The target is a bacterial HAD family hydrolase.

Target sequence: MKKLLIALDYDGTYTEDTKLWDAFIALATRAGHRVICCMMRYEDTEGDEVKDLLRGKVERIFFAGRKNKIEALGTHEIFPDIWIDDAPHWIFDDAI
Starting binder sequence: QKSLEEFLKEEFGKELVLESEAGEKAAAELPSSDDEKALESFLKMMTSVGKHVAKLSKSDSVKDKPAVFTFDKKGRHLGVFAQGKMYRLLNQ

A model of the two together, with the target as the first chain:
């Protein structure tokens, strides 16, 4: 079975139903998938809450700041197979 | 090879409609955290789409074609954003 790299959003997605996404992450991870979290926050000013809440749950946490998420992850040579995001446009477009 | 949009239409058939054309049809919803069968079905659907995306990324033409599973926060209605278009997933 193909193992996926899944990129999960934080604000508006994880934060809206943490029990659901915790259960999803556990299920996906048990199936051998890789789950990362990628969001439009700045790490130094807005990252501590995210790290505390997601510690031990996702493989890696990325803070895109104002860059679109594809470009932000691309600079690390990371290319998700599937995205989960309540606001898809930030995957493709920079924030002003 | 099939585009992501062509694959999605083939995979989901009549259950995938443009959001603008969905009307009042019953939409599929995000699963509840305590509904393991629904979570497994959701993951299975993502896996099917993700296998196709992985095939596309091996071709020269696919760098701009991610699939995004999306949802509205109020009704928890599932959708897919692909190739600049918003789709709603319908219940059967």
């Amino acid at each position: 079975m193909k193992k996926l790299l899944i990129a999960l959003d934080y604000d508006g997605t994880y934060t809206e139903d943490t029990k659901l996404w915790d259960a999803f992450i556990a299920l996906a991870t048990r199936a051998g998938h890789r789950v990362i979290c990628c969001m439009m926050r700045y790490e130094d000013t807005e990252g501590d809450e995210v790290k505390d809440l997601l510690r031990g749950k996702v493989e890696r946490i990325f803070f895109a700041g104002r860059k679109n998420k594809i470009e932000a992850l691309g600079t690390h040579e990371i290319f998700p197979d599937i995205w989960i995001d309540d606001a898809p446009h930030w995957i493709f477009d920079d924030a002003i | 090879q099939k585009s992501l949009e062509e694959f999605l239409k083939e995979e989901f058939g009549k259950e995938l409609v443009l959001e603008s054309e969905a009307g009042e049809k019953a939409a599929a919803e995000l699963p509840s955290s305590d509904d393991e069968k629904a979570l497994e079905s959701f993951l299975k659907m993502m896996t099917s789409v993700g296998k196709h995306v992985a095939k596309l990324s091996k071709s020269d033409s696919v760098k701009d074609k991610p699939a995004v599973f999306t949802f509205d926060k109020k009704g928890r209605h599932l959708g897919v954003f692909a190739q600049g278009k918003m789709y709603r997933l319908l219940n059967q």

The structures described here are computed, and the gains, losses and neutral effects reported for each variant are likewise computational estimates, not measurements.

### Variant 1: L39N/F81T

The binder's L39 lies on its second helix and packs against F24 of the target. F81, on the binder's third strand, rests on the target's P88 and F92. The two swaps replace a leucine with asparagine and a phenylalanine with threonine.

The pair is predicted to be strongly deleterious, so the starting design remains the template. The model finds no binding arrangement it can trust, leaving no new contacts to read. A likely reason is that both swaps put smaller, more polar side chains where the target offers hydrophobic ones. The two effects cannot be separated.

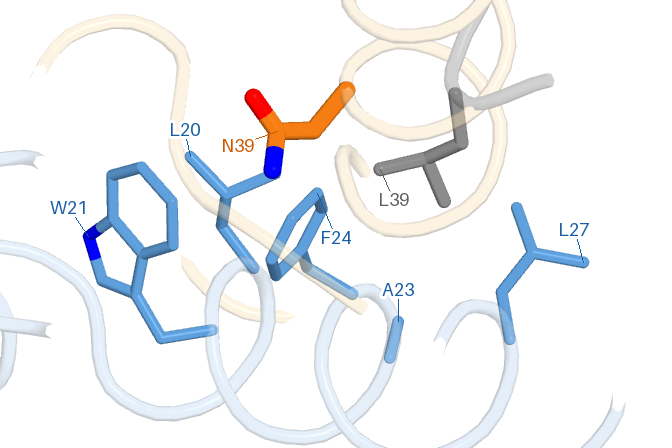
L39N, with the old side chain in gray, the new one in orange and target residues L20, W21, A23, F24 and L27 in blue; the variant is laid onto the earlier design's pose. These views use one predicted model apiece and draw its polar contacts as dashes; a bond that most other predictions lack is treated as absent in the text.

### Variant 2: V68W/F69G

These neighbors sit on the binder's second strand. V68 packs into a group made by the target's W83, P88, I91 and F92. F69 packs on the target's I82, and its backbone hydrogen-bonds with the backbone of W83 and D85. One swap brings in a much larger side chain; the other removes a side chain altogether.

The calculation strongly disfavors this variant, and the template stays as it was. Again there is no dependable pose. Tryptophan may be too bulky for the space valine fills, while glycine gives up the phenylalanine's hydrophobic contact, but the pairing does not show which matters more.

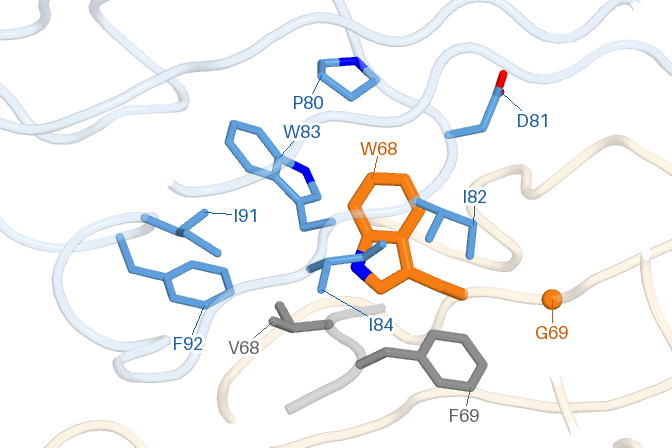
V68W and F69G laid onto the earlier design's pose, with target residues P80, D81, I82, W83, I84, I91 and F92.

### Variant 3: S33A/K63R

S33 is in a binder loop, against the target's K19 and L20. K63, in another loop, has no steady contact with the target. The swaps trade serine for alanine and one positively charged side chain for another.

This variant is predicted to be beneficial and becomes the new template, carrying A33 and R63 forward. A33 keeps the contacts with K19 and L20. The visible change is at R63, whose side chain now packs on the target's F92 and hydrogen-bonds to that residue's backbone. That added anchor probably contributes, though S33A may also play a part.

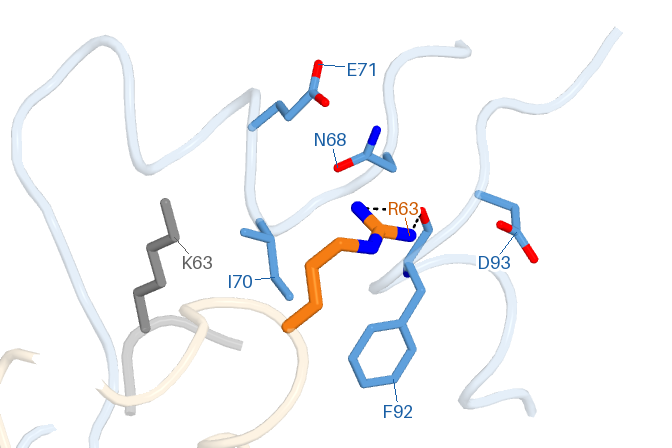
K63R, with the old binder laid onto the new pose and target residues N68, I70, E71, F92 and D93.

### Variant 4: L43K/M46W

Both positions are on the binder's second helix. L43 packs on the target's F24, L27, A28 and H33, and M46 on F24, I82 and I84. The swaps introduce a charged lysine and a large aromatic tryptophan.

The pair is predicted to be severely damaging, and the template is unchanged. No reliable complex emerges. A plausible cause is lysine's charge, which suits the largely hydrophobic surroundings of L43 poorly; the added bulk at position 46 could also contribute.

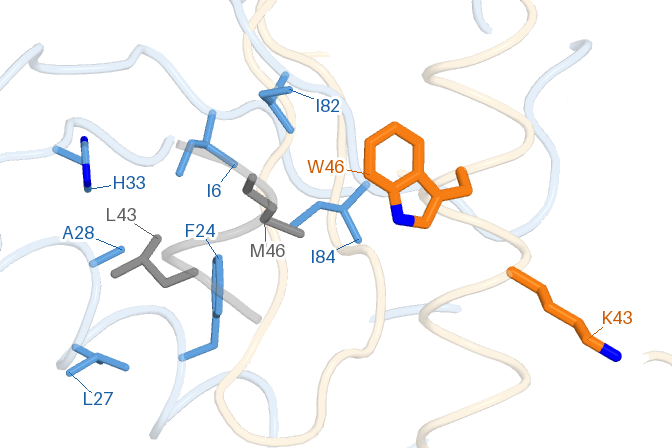
M46W and L43K laid onto the earlier design's pose, with target residues I6, F24, L27, A28, H33, I82 and I84.

### Variant 5: L43I/V53L

L43 is revisited with a side chain of the same size and a different branching pattern. V53, further along the same helix, has no steady target contact in the template, and leucine makes it slightly larger.

The variant is predicted to be neutral, and the template is retained. I43 still packs on the target's F24, L27 and A28 but loses H33. L53 remains without a steady contact, while the binder's L39 picks up the target's L20. Keeping a hydrophobic side chain of equal size at position 43 probably preserves most of what leucine provides.

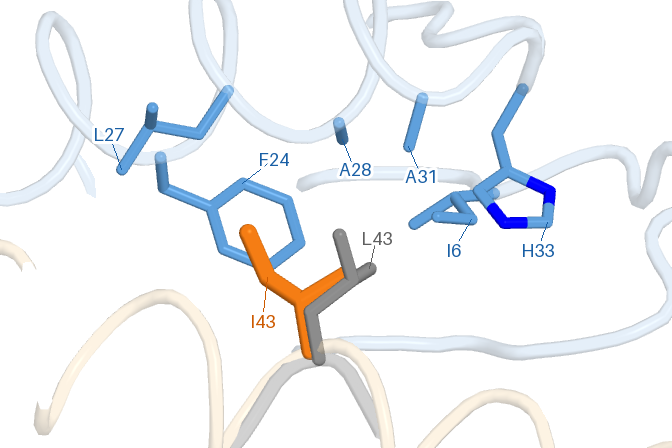
L43I beside target residues I6, F24, L27, A28, A31 and H33.

### Variant 6: L43V/G50V

Here L43 is shortened to valine, which stays hydrophobic. G50, on the same helix, makes only slight contact with the target's I82, and its swap adds a branched side chain.

Together the swaps come out far behind in the prediction, so neither is kept. V43 holds on to F24 and L27 but loses A28 and H33. V50, by contrast, gains contact with the target's L4, D81 and I82. More contacts at one position therefore do not rescue the design. The shorter reach of V43 is one possible reason; a poor fit at V50 is another.

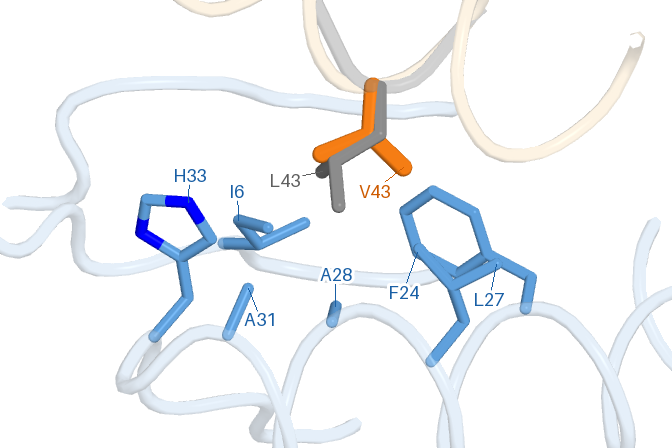
L43V beside target residues I6, F24, L27, A28, A31 and H33.

### Variant 7: L30V/V53P

L30 is a loop residue packed on the target's L20 and W21. V53 sits in the second helix without a steady target contact. The swaps shorten the first side chain and place a proline at the second position.

The prediction is heavily deleterious, and the template stands. No trustworthy pose remains from which to read contacts. Proline within a helix is generally disruptive, so the damage may come from the binder's own fold as much as from the smaller side chain at position 30.

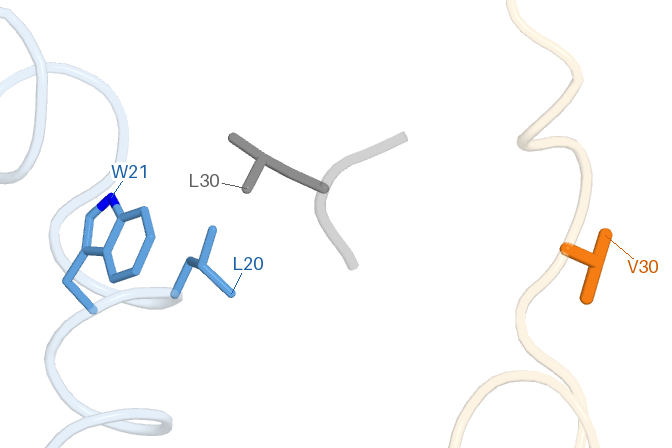
L30V laid onto the earlier design's pose, with target residues L20 and W21.

### Variant 8: F42M/F71Y

F42, on the second helix, packs on the target's F24. F71, in a loop, packs on T13 and D86. Methionine replaces an aromatic ring with a flexible chain, whereas tyrosine keeps the ring and adds a hydroxyl.

The variant is predicted to be harmful, and the template does not change. Yet M42 still reaches F24, and Y71 keeps both old contacts while gaining a hydrogen bond to T13. Elsewhere, the binder's L39 exchanges F24 for L20. These contacts do not clearly explain the loss; the extra hydrogen bond is evidently not enough to offset it.

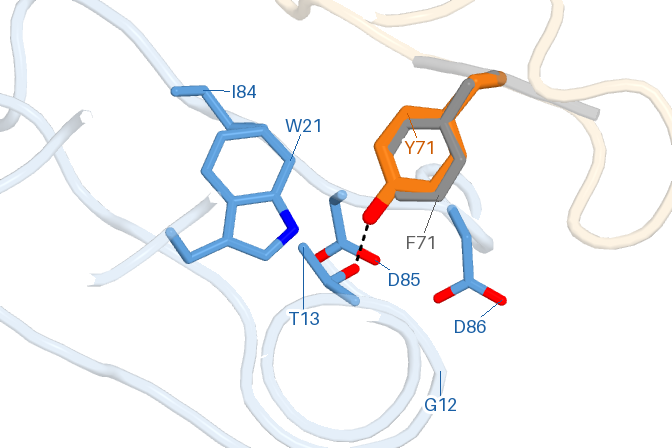
F71Y beside target residues G12, T13, W21, I84, D85 and D86.

### Variant 9: L8V/F81L

L8 is on the binder's first helix, with no steady target contact. F81, on the third strand, packs on the target's F92 in the current template. Both swaps keep hydrophobic character but reduce size.

This variant comes out ahead in the prediction and becomes the new template, adding V8 and L81 to A33 and R63. L81 retains the contact with F92, and V8 still touches nothing on the target. The binder's F71 gains contact with the target's I84 and D85. Leucine may simply be a better size for position 81, but L8V is not ruled out as a contributor.

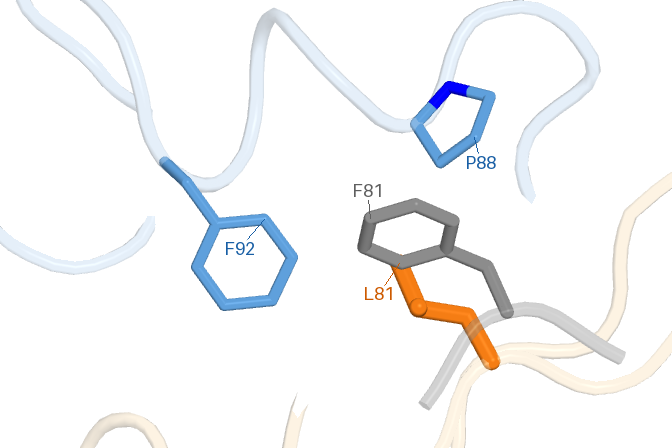
F81L beside target residues P88 and F92.

### Variant 10: K51W/P66I

K51, on the second helix, packs on the target's K2 and L4. P66, in the loop before the second strand, packs on D81 and W83. One swap trades a positive charge for a large aromatic; the other trades proline for a branched aliphatic side chain.

The calculation places this variant far below the template, which is kept. It offers no credible bound arrangement. Tryptophan's bulk may be hard to accommodate near K2 and L4, but the effect of P66I cannot be separated from it.

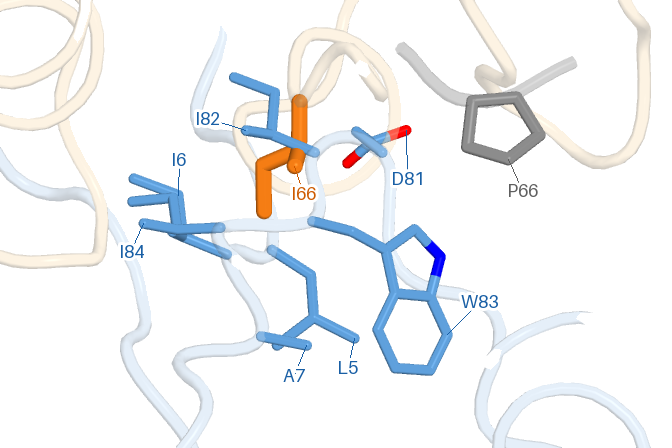
P66I laid onto the earlier design's pose, with target residues L5, I6, A7, D81, I82, W83 and I84.

### Variant 11: M46Y/F71K

M46 packs on the target's F24, I82 and I84. F71 now has a broad set of contacts: T13, W21, I84, D85 and D86. The swaps place an aromatic ring with a hydroxyl on the helix and a positive charge in the loop.

The pair is predicted to be disadvantageous, and the template holds. Y46 loses I82. K71 keeps T13 and D86 and hydrogen-bonds to the backbone of G12, but it loses W21, I84 and D85. The binder's F69 gains I82, while K73 gives up E16. Lysine's charge near two acidic residues probably does not repay the lost hydrophobic contact.

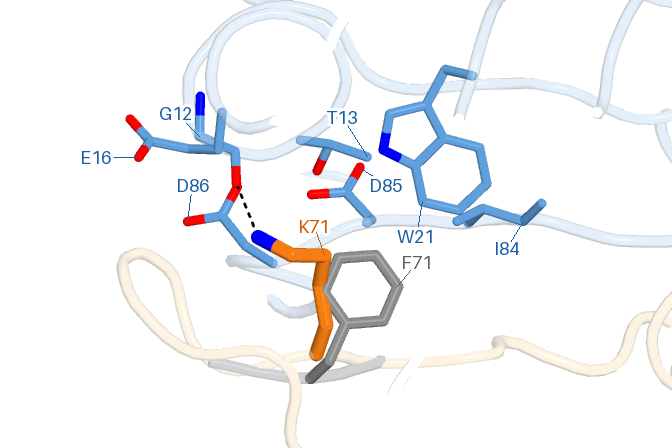
F71K beside target residues G12, T13, E16, W21, I84, D85 and D86.

### Variant 12: G50D/L81I

G50 brushes the target's I82, and L81 packs on F92. Aspartate adds a negative charge to the helix, while isoleucine keeps the size and hydrophobicity of leucine.

The two swaps are tolerated in the prediction, with no real change, and are not carried forward. D50 packs on L4, D81 and I82, which places it near a like charge on D81. I81 shifts from F92 to P88. The binder's F69 gains I82, but T47 loses H33 and K51 loses K2 and L4. Gains and losses may roughly cancel, with any repulsion from D81 not decisive.

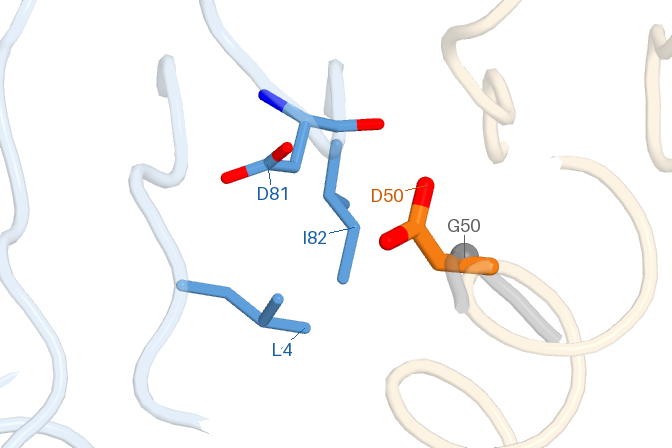
G50D beside target residues L4, D81 and I82.

### Variant 13: P66Y/V68M

P66 packs on the target's D81 and W83; V68 packs on W83, I91 and F92. Both replacements are larger, one aromatic and one flexible.

This variant is disfavored by the calculation, leaving the template in place. Y66 keeps its contacts and adds I70, and M68 keeps all of its own. What disappears is the hydrogen bond from R63's side chain to the backbone of F92. Losing that anchor is a plausible reason for the decline, possibly because the larger side chains crowd the area.

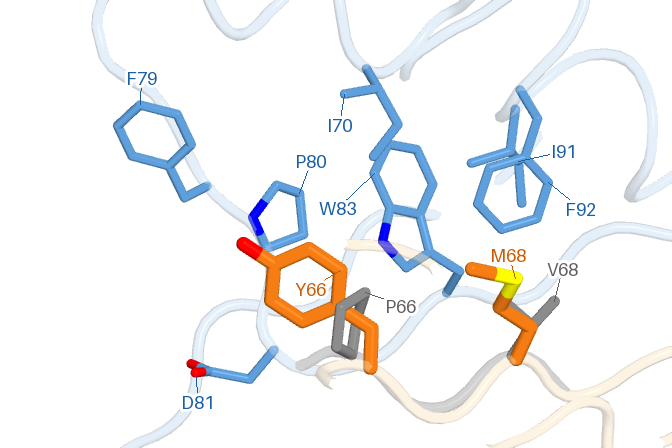
P66Y and V68M beside target residues I70, F79, P80, D81, W83, I91 and F92.

### Variant 14: P31L/A67I

P31, in a loop, only grazes the target's L20. A67, on the second strand, pairs through its backbone with the backbone of D81 and W83. The swaps give both positions larger hydrophobic side chains.

The outcome is predicted to be highly damaging, and the template survives. L31 packs on L20 and I67 on I82, with further gains at the binder's P66, V68 and F69. However, I67 loses its backbone bond with D81, L30 loses W21, and L39 loses F24 and L27. The added bulk may be shifting the binder away from better contacts.

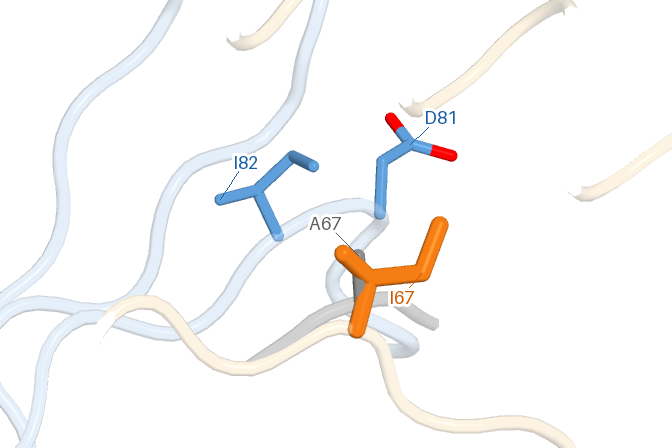
A67I beside target residues D81 and I82.

### Variant 15: L30I/R63K

L30 packs on the target's L20 and W21. R63 packs on I70 and F92, and its side chain hydrogen-bonds to the backbone of F92. Isoleucine matches leucine in size, and lysine keeps arginine's positive charge.

The prediction is unfavorable, so L30 and R63 stay in the template. I30 preserves both contacts, but K63 has no steady contact at all. L39 also loses A23 and F24, while F69 gains I82. The missing arginine contacts are the likelier cause, since charge alone does not restore them, though L30I is not cleared.

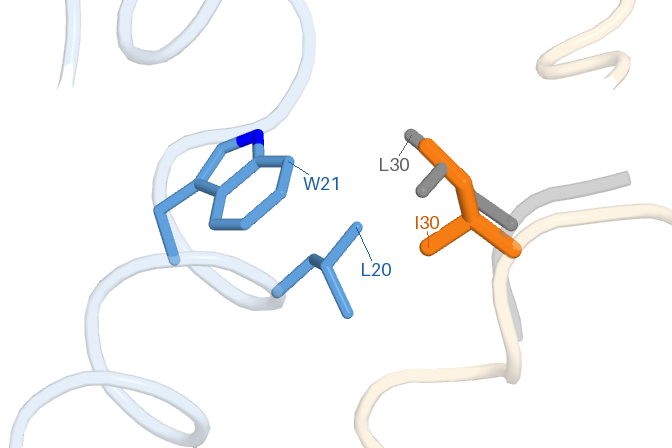
L30I beside target residues L20 and W21.

### Variant 16: F42L/L43E

F42 now makes only marginal contact with the target's F24, while L43 packs on F24, L27, A28 and H33. The first swap keeps a hydrophobic side chain; the second introduces a negative charge.

Together they are predicted to be profoundly harmful, and the template is untouched. L42 packs on L20, but E43 has no steady contact. L39 loses F24 and L27, M46 loses I82, and F69 gains I82. A charged side chain facing hydrophobic neighbors is a reasonable explanation, although F42L may add to the damage.

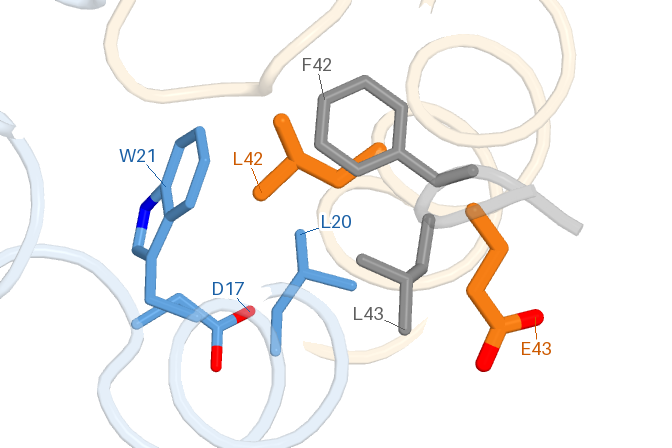
L43E and F42L, with the old binder laid onto the new pose and target residues D17, L20 and W21.

### Variant 17: F71H/K73R

F71 packs on the target's T13, W21, I84, D85 and D86, and K73 packs on E16. Histidine is a smaller, more polar aromatic; arginine keeps the positive charge.

The variant is predicted to be harmless but no improvement, so the template continues. H71 hydrogen-bonds to T13 and retains D85 and D86, but loses W21 and I84. R73 leaves E16, packs on G12 and forms a salt bridge with D86. The binder's T70 loses its side-chain hydrogen bond to the backbone of D85. New polar contacts may be compensating for those given up.

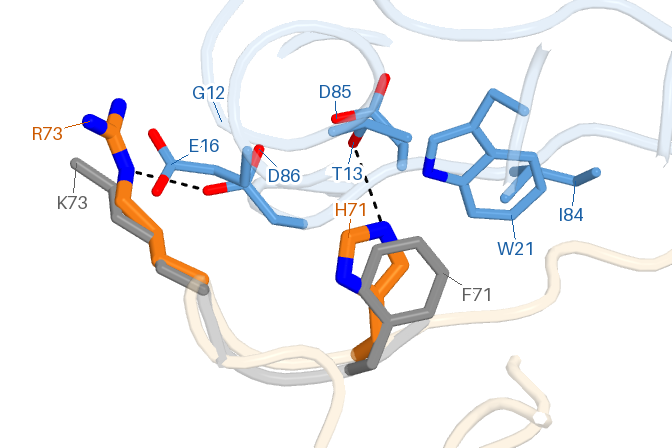
F71H and K73R beside target residues G12, T13, E16, W21, I84, D85 and D86.

### Variant 18: L43I/A67S

L43 has its familiar contacts with F24, L27, A28 and H33. A67 pairs through its backbone with D81 and W83. Isoleucine keeps the size of the first side chain, and serine adds a small hydroxyl to the second.

The calculation finds this pair neutral, and the template is not replaced. I43 keeps F24, L27 and A28 but again loses H33. S67 keeps both backbone bonds, while the binder's P66 loses D81. Both swaps preserve size closely, which may be why so little changes.

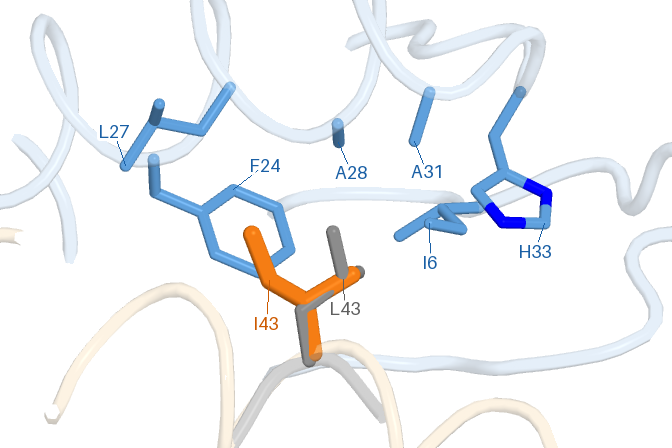
L43I beside target residues I6, F24, L27, A28, A31 and H33.

### The best design and what this target wants

The best design is the template set by L8V/F81L. It carries L8V, S33A, K63R and F81L, and is predicted to be far better than the starting binder.

Final binder sequence: QKSLEEFVKEEFGKELVLESEAGEKAAAELPSADDEKALESFLKMMTSVGKHVAKLSKSDSVRDKPAVFTFDKKGRHLGVLAQGKMYRLLNQ

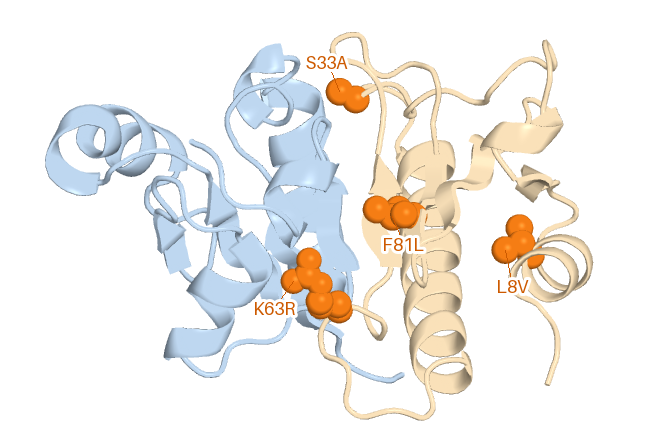
The whole final complex, with the target in pale blue, the binder in pale orange and the side chains that differ from the start as orange spheres.

The predictions favor a binder that presents a hydrophobic helix face to this target. Position 43 is the clearest case: leucine is best so far, isoleucine is neutral in two different pairings, and the variants with lysine or glutamate fall far behind. Valine also fares badly there, but alongside G50V. L39 and M46 belong to the same face, and no replacement tried at either helps.

The second strand contributes backbone pairing through positions 67 and 69. Small residues suit position 67: serine is tolerated, while isoleucine appears in a badly losing pair. At position 68, keep valine, since the variants with tryptophan and methionine both lose. P66 is also best left alone on present evidence.

Near the target's F92, the predictions favor arginine at position 63, where it can both pack and hydrogen-bond; lysine loses those contacts. Leucine at position 81 is the best choice so far, isoleucine looks acceptable, and threonine belongs to a failing pair.

At position 71, phenylalanine remains the safest choice. Histidine is tolerated alongside K73R, whereas the variants with tyrosine and lysine lose ground. L30 should stay too, as neither pair that changes it succeeds.

Avoid charge at position 43, and do not count a new contact as an improvement in itself: several losing variants gain some. Every variant joins two swaps, so these preferences are leads, and testing the swaps singly would sharpen them.